Biochemist: The target is a C-type lectin domain-containing protein from Characiphysae, possibly just one domain of it.

Target sequence: MARQTEVVFVLLLAMAATAFGKLDSRCPDGWVKFGGRCFKYQATSMDWASAEKYCLNIGANLISIHNEGEYQQVKSIIRAQDPQEKPTWIGLSSCQKKLNWFWSDGTQLTFTKWNPGEPNSLTEEFCAHMNYGATKNWNDIRCDQSYPFVCVKRIV

Starting minibinder: NRKRKIREMILKILLKMLKKYLKKLDRMLKKNKKKRKRLKKEGNEDNNGVIENIEDEIKQVKARRIQVKTVMKLVKIFLKLNAMQ

This is the structural model for those sequences.
Amino acid sequence: MARQTEVVFVLLLAMAATAFGKLDSRCPDGWVKFGGRCFKYQATSMDWASAEKYCLNIGANLISIHNEGEYQQVKSIIRAQDPQEKPTWIGLSSCQKKLNWFWSDGTQLTFTKWNPGEPNSLTEEFCAHMNYGATKNWNDIRCDQSYPFVCVKRIV
Amino acid sequence: NRKRKIREMILKILLKMLKKYLKKLDRMLKKNKKKRKRLKKEGNEDNNGVIENIEDEIKQVKARRIQVKTVMKLVKIFLKLNAMQ
């Protein structure tokens, strides 16, 4: 009786502690959760600017990538809907100044996965995509090309 | 019986904290619903992503409200049963 009362009391305290915890982070239906963010692959091909506007219209940006684990998760998301892993837009551009790359969502550029020899900064190649070439990593290319893309947003 | 009184005191304090937190959740829900209504009335497609994020927060707050109410109910039941001894 008294021992069981103490067990129930402790369980109530534990349940209350979980109720005061941080709100459960979840993504909308159709988005993949990873690292405090939500990711969604869009198979429809668009130029870079149109893809960014599409993501903005749904509360997101073209994807930014900040570490290897996040990058591998993004590759997995793409592979689940496109087993061939076709070239895919990412949120990097250098349209303001050549060789000065910025994420469209304003996050700091601290991780890169350029293919060997990239970015080669050929004329008019101011946007970046992933899954390019034999190494399936990043390449700079003209922003007016059409590719599928990934949108990302923070969990709110 | 000293332990029983201490447990009752702790649970009464906890219940007060849960009630305060529930009021905070209610304010968050009201604020988000008001913002969602305003943005939908504006009809700007650029707001669709912001509206989706607000809807996700509303869903999360509603779920936490249920969790808090459930814990509060269980605490009240425990206090009632403990007082009957």
């Amino acid at each position: 009786m008294a021992r069981q009362t103490e067990v129930v009391f402790v369980l109530l305290l534990a349940m209350a502690a979980t109720a005061f915890g941080k709100l459960d982070s979840r993504c909308p239906d159709g988005w993949v959760k990873f690292g405090g963010r939500c990711f969604k692959y869009q198979a429809t091909s668009m130029d870079w600017a149109s893809a960014e506007k599409y993501c903005l219209n749904i509360g997101a940006n073209l994807i930014s990538i900040h570490n290897e684990g996040e990058y591998q998760q993004v590759k997995s998301i793409i592979r689940a809907q496109d087993p061939q892993e076709k070239p895919t837009w990412i949120g990097l551009s250098s349209c303001q100044k050549k060789l000065n790359w910025f994420w469209s969502d304003g996050t700091q550029l601290t991780f890169t996965k350029w293919n060997p020899g990239e970015p080669n900064s050929l004329t008019e190649e101011f946007c970046a995509h992933m899954n390019y070439g034999a190494t399936k990593n990043w390449n700079d290319i003209r922003c007016d090309q059409s590719y599928p893309f990934v949108c990302v947003k923070r969990i709110v | 019986n000293r332990k029983r009184k201490i447990r009752e005191m702790i649970l009464k304090i906890l219940l007060k904290m849960l009630k305060k937190y529930l009021k905070k959740l209610d304010r968050m829900l009201k604020k988000n619903k008001k913002k969602r209504k305003r943005l939908k009335k504006e009809g700007n497609e650029d707001n669709n992503g912001v509206i989706e994020n607000i809807e996700d927060e509303i869903k999360q707050v509603k779920a936490r409200r249920i969790q808090v109410k459930t814990v509060m109910k269980l605490v009240k039941i425990f206090l009632k049963l403990n007082a009957m001894q």

Structural biologist: All structures and binding outcomes here are computed, not measured.

Biochemist: The first step edits the binder with Leu14Ile/Gln60Glu/Phe78Lys. What happens?

Structural biologist: Predicted binding is reduced. In the parent, Leu14 in helix 1 rests against target Ala16. In helix 2, Gln60 skims the target's Leu23 loop and Phe78 covers target Thr5, Val8 and Leu12. Lysine probably suits that mostly nonpolar patch poorly, but the variant cannot be placed reliably, so the cause is uncertain.

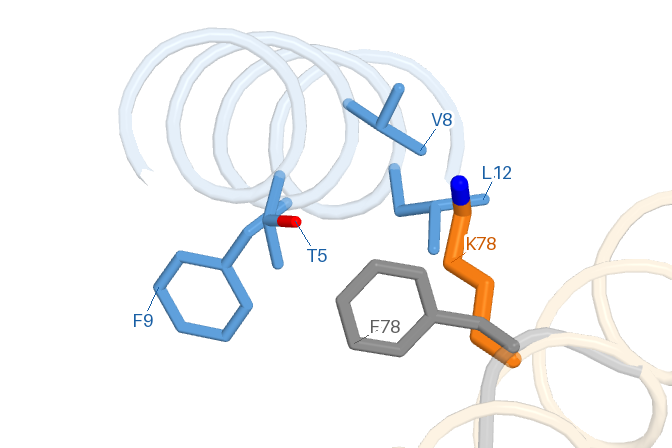
Phe78Lys, overlaid on the parent's pose near target Thr5, Val8, Phe9 and Leu12, with the old side chain gray, the new orange and target residues blue. Each close-up shows one of several predicted models, with close polar atoms joined by dashes; the discussion ignores those that don't recur across predictions.

Biochemist: What about Arg7Tyr/Leu11Met/Val71Ile?

Structural biologist: It is a better predicted binder and becomes the parent. In helix 1, Tyr7 trades arginine's salt bridge with target Glu6 for packing across Thr5, Glu6 and Phe9. Met11 extends beyond target Phe9 to Leu12 and Leu13, while Ile71 in helix 2 stays on target Met15 and Ala16. Broader nonpolar coverage may help, although the pose also shifts: binder Tyr21 and Gln85 gain hydrogen bonds and Arg64 loses one.

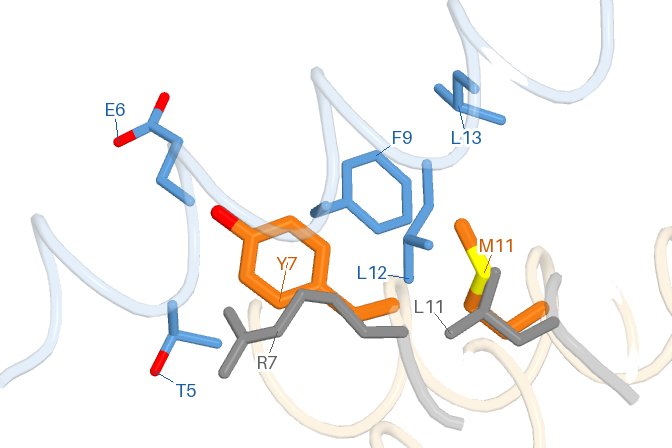
Arg7Tyr/Leu11Met beside target Thr5, Glu6, Phe9, Leu12 and Leu13.

Biochemist: And Asp46Leu/Gln60Leu, both in helix 2?

Structural biologist: Predicted binding is essentially unchanged, so the parent stays. Neither residue at 46 makes lasting contact with the target. Leu60 gives up glutamine's hydrogen bond to the target's Asp24 backbone and only grazes Leu23, at no evident net cost.

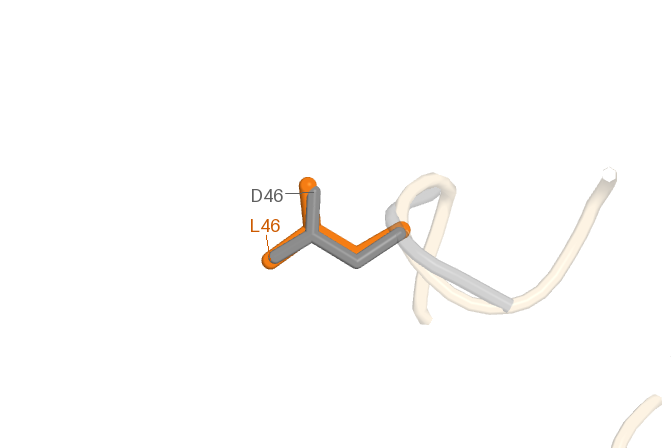
Asp46Leu, with no target residue near enough to draw.

Biochemist: How does Leu14Pro/Glu52Trp/Gln67Met fare?

Structural biologist: Far worse in the ranking, and it is dropped. Its placement is unreliable, but proline probably disrupts helix 1 where Leu14 meets target Ala16. In helix 2, methionine cannot reproduce Gln67's hydrogen bond to target Thr18. Any relief from removing Glu52, near the like-charged target Asp29, is not apparent.

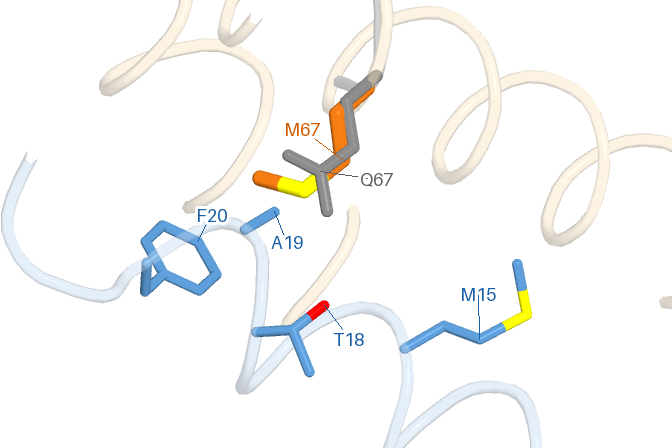
Gln67Met, overlaid on the parent's pose near target Met15, Thr18, Ala19 and Phe20.

Biochemist: Next is Met17Leu/Gln60Tyr/Leu74Tyr.

Structural biologist: That is predicted to destabilize the complex, so the parent stands. Leu17 in helix 1 still meets target Phe20. Tyr60 loses the bond to target Asp24, and Tyr74 in helix 2 merely brushes target Leu12, where leucine engaged both Leu12 and Met15. Binder Tyr21, Gln67 and Gln85 also lose hydrogen bonds, suggesting that the bulky rings unsettle the fit.

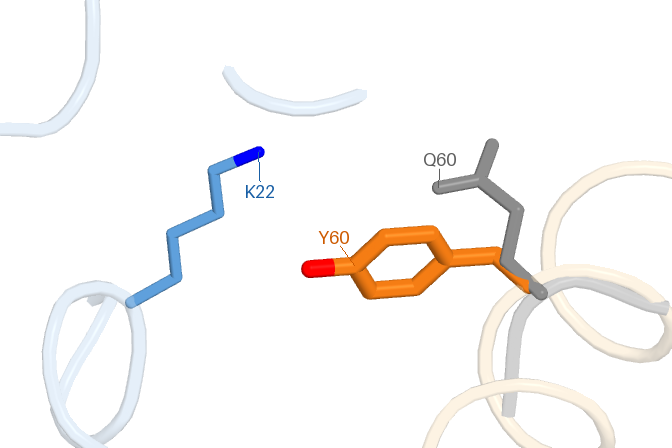
Gln60Tyr near target Lys22.

Biochemist: What does Tyr21Asn/Asp46Leu/Val50Tyr/Asn53Asp do?

Structural biologist: Predicted binding is improved, making this the new parent. Asn21 in helix 1 preserves tyrosine's contact with target Phe20 and its bond to the Ala19 backbone. Three previously unengaged helix 2 positions now reach the target: Leu46 meets Glu68, Tyr50 lies against Phe34, and Asp53 touches Lys33 and Phe34 while hydrogen-bonding to the Gly35 and Gly36 backbone. This added patch plausibly explains the gain, though no single edit can be credited.

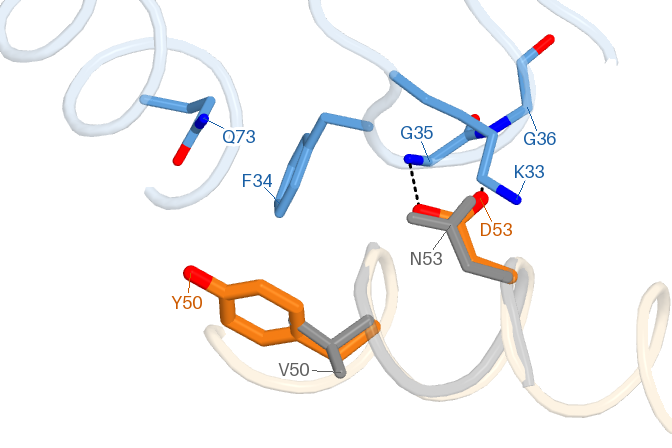
Asn53Asp/Val50Tyr near target Lys33, Phe34, Gly35, Gly36 and Gln73.

Biochemist: Then Ile10Thr/Gln60Leu?

Structural biologist: It ranks worse and is set aside. Thr10 in helix 1 keeps isoleucine's contact with target Phe9. Gln60 in this parent nestles against target Leu23, Asp24 and Arg26 and bonds to the Asp24 backbone, whereas leucine reaches only Ser25. Binder Asp56 also loses its salt bridge to target Arg26. Position 60 may matter more now that it is more fully engaged.

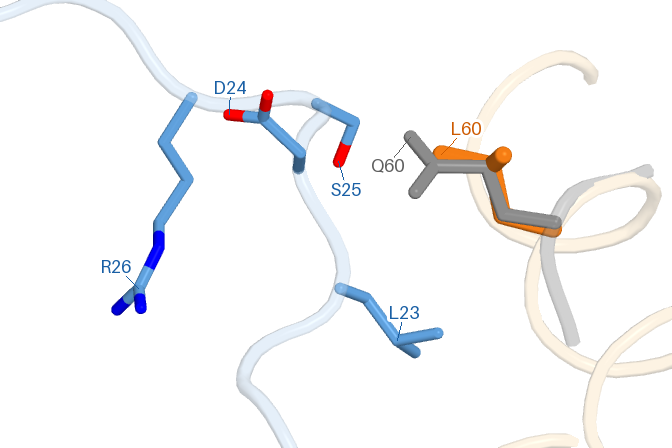
Gln60Leu beside target Leu23, Asp24, Ser25 and Arg26.

Biochemist: How about Leu18Lys/Asp56Asn/Gln60Arg?

Structural biologist: This is a much poorer predicted binder, and the parent remains. With no dependable pose, I can only infer why. Lysine puts a charge where Leu18 in helix 1 meets target Phe20. In helix 2, Asn56 removes the charge paired with target Arg26, and Arg60 could repel that same arginine.

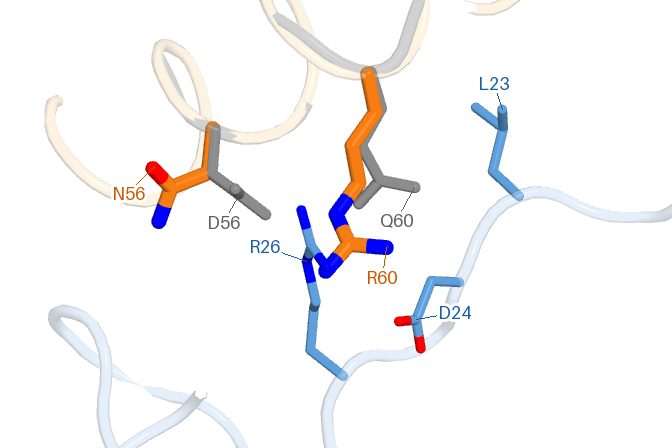
Gln60Arg/Asp56Asn, overlaid on the parent's pose near target Leu23, Asp24 and Arg26.

Biochemist: And Leu14Met/Met17Tyr/Asp56Tyr/Gln60Tyr?

Structural biologist: Predicted binding is sharply reduced, so none of it is kept. The variant has no trustworthy placement. It alters two binder residues around target Phe20 and replaces both polar partners of the target's Asp24 to Arg26 stretch with large rings. Crowding and the missing salt bridge are both plausible causes.

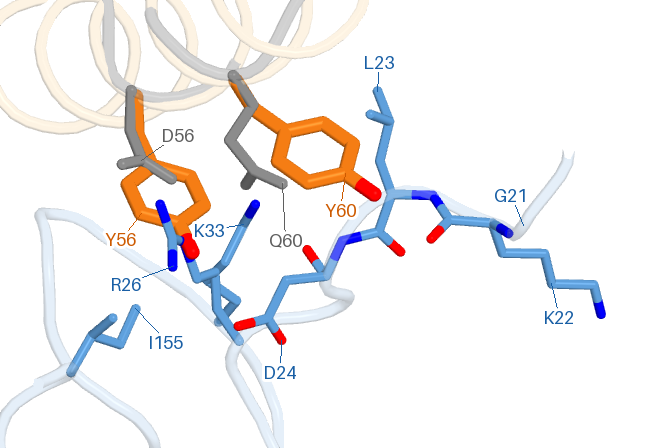
Gln60Tyr/Asp56Tyr, overlaid on the parent's pose near target Gly21, Lys22, Leu23, Asp24, Arg26 and Lys33.

Biochemist: What comes of Glu52Ala/Asp56Phe/Phe78Arg?

Structural biologist: It is predicted to destabilize the complex greatly and is discarded. Ala52 loses contact with target Gly35, and Phe56 touches target Arg26 without pairing with its charge. Arg78 retains only Val8 from the target patch that phenylalanine covered. The binder also lets go of target Phe34 and Glu68. New polar contacts with target Glu6 evidently fail to compensate.

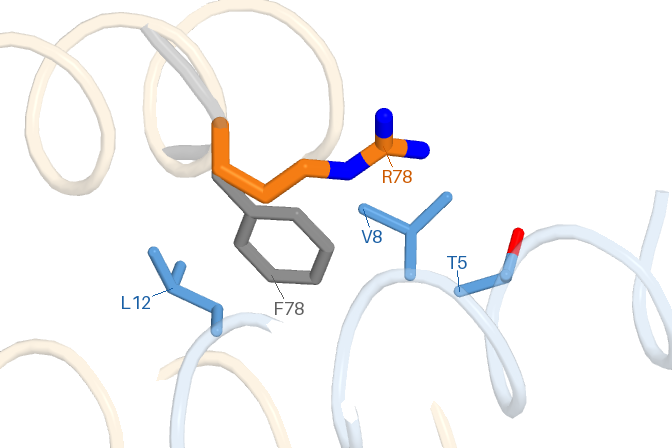
Phe78Arg near target Thr5, Val8 and Leu12.

Biochemist: What about Leu14Ile/Asn21Leu/Gln60Val/Val75Leu?

Structural biologist: That ranks below the parent, which stays. Ile14 only skims target Leu13 and Ala16, where leucine sat against Ala16 and Phe20. Leu21 and Val60 keep some packing, but their nonpolar side chains lose the bonds to the target's Ala19 and Asp24 backbone. Leu75 in helix 2 meets target Leu12 more fully than valine, apparently too small a return.

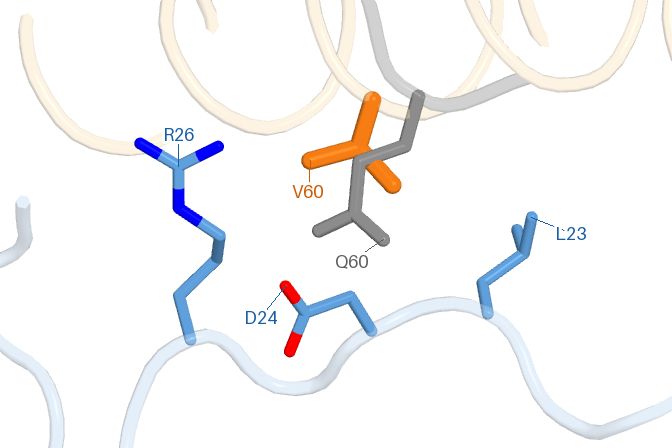
Gln60Val beside target Leu23, Asp24 and Arg26.

Biochemist: And Arg4Lys/Ile10Thr, in helix 1?

Structural biologist: Predicted binding holds about level, and the parent is retained. Position 4 stays off the target, Thr10 still touches target Phe9, and binder Lys3 gains a salt bridge to target Glu6. Threonine seems tolerable, which points to Gln60Leu as the likelier liability in Ile10Thr/Gln60Leu.

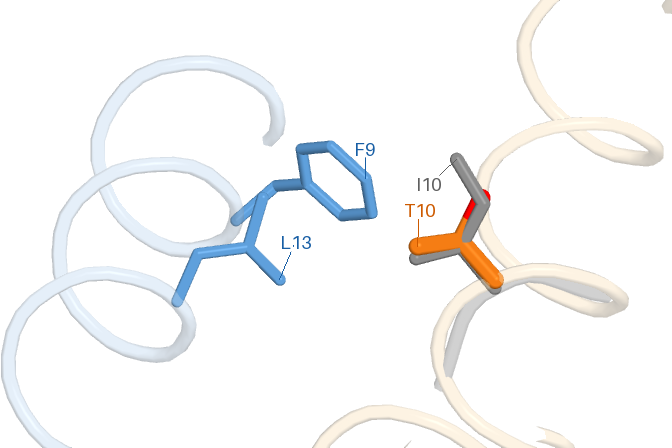
Ile10Thr near target Phe9 and Leu13.

Biochemist: How does Tyr50Phe/Phe78Tyr/Asn82Gln compare?

Structural biologist: It is a poorer predicted binder and is not adopted. All three helix 2 positions keep their target partners, so their own contacts don't explain it. The cost may lie elsewhere: despite new contacts with target Gly35, binder Tyr7 leaves target Thr5, Leu14 leaves target Phe20, and Asp56 loses its salt bridge.

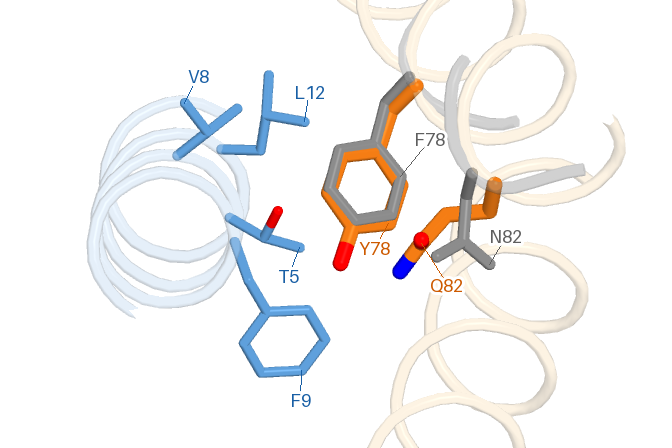
Phe78Tyr/Asn82Gln near target Thr5, Val8, Phe9 and Leu12.

Biochemist: Next, Tyr7Phe/Leu74Val?

Structural biologist: It ranks about the same, so the parent carries on. Phe7 covers the same target residues as tyrosine, suggesting that the hydroxyl is dispensable. The shorter Val74 keeps target Leu12 but loses Met15, perhaps offset by binder Val75 settling onto Leu12 and Lys3 pairing with target Glu6.

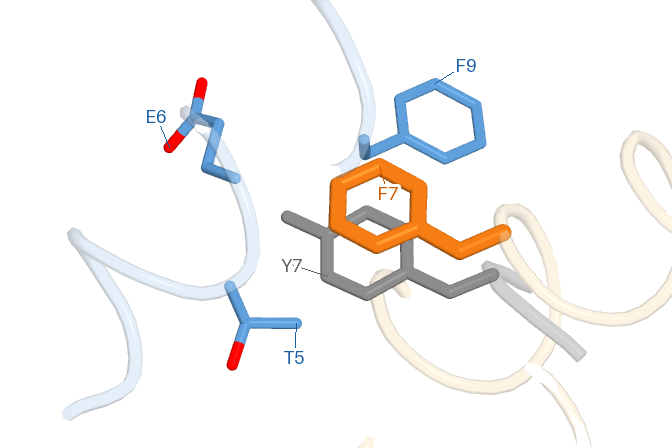
Tyr7Phe beside target Thr5, Glu6 and Phe9.

Biochemist: And Glu52Val/Lys59Arg, in helix 2?

Structural biologist: This pair is predicted to stabilize the complex and is kept. Val52 touches target Gly35 just as glutamate did, and neither residue at 59 engages the target, so contacts don't account for the gain. Removing a negative charge once close to target Asp29 might help, but other replacements at 52 appeared only in poorer variants with several edits.

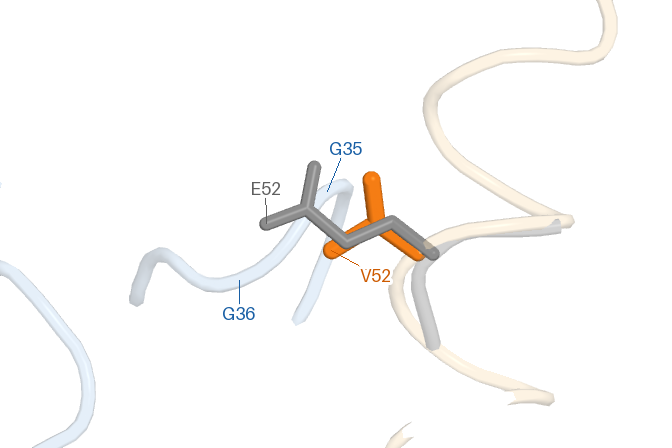
Glu52Val near target Gly35 and Gly36.

Biochemist: Which design is best overall?

Structural biologist: That one, which ranks far better than the start and has a confidently predicted interface. It carries Arg7Tyr/Leu11Met/Val71Ile, Tyr21Asn/Asp46Leu/Val50Tyr/Asn53Asp and Glu52Val/Lys59Arg.

Final sequence: NRKRKIYEMIMKILLKMLKKNLKKLDRMLKKNKKKRKRLKKEGNELNNGYIVDIEDEIRQVKARRIQVKTIMKLVKIFLKLNAMQ

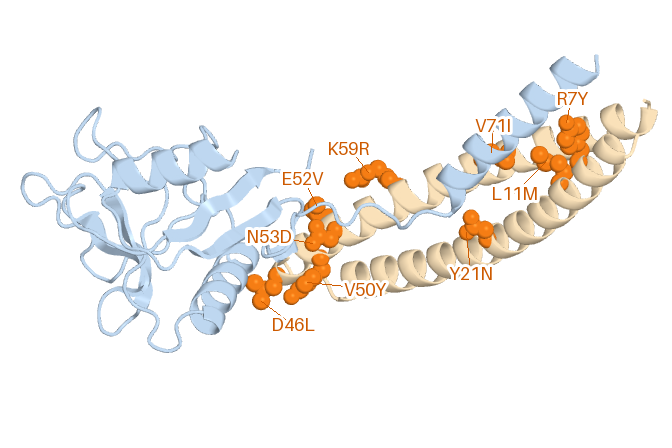
The final complex, with the target pale blue, the binder pale orange and side chains that differ from the start as orange spheres.

Biochemist: So what does this target want from a binder?

Structural biologist: The predictions favor a largely nonpolar face against the target's helical stretch from Thr5 to Phe20. On the binder, that means an aromatic ring at 7, phenylalanine at 78, and methionine, leucine or isoleucine side chains as in Met11, Leu14, Met17, Leu18, Ile71 and Leu74. Positions 10 and 74 appear to tolerate smaller residues.

They also favor polar anchors alongside: binder Asn21 and Arg64 to the backbone of target Ala19, Gln67 to Thr18, Gln60 to Asp24, and Asp56 to Arg26. Binder Leu46, Tyr50, Val52 and Asp53 extend the interface to target Glu68 and Phe34 through Gly36.

They disfavor variants with a positive charge at binder position 18 or 78, a replacement for Leu14 or Asp56, or tyrosine at 60 or 74. Because every step combines edits, these preferences for individual positions remain inferences.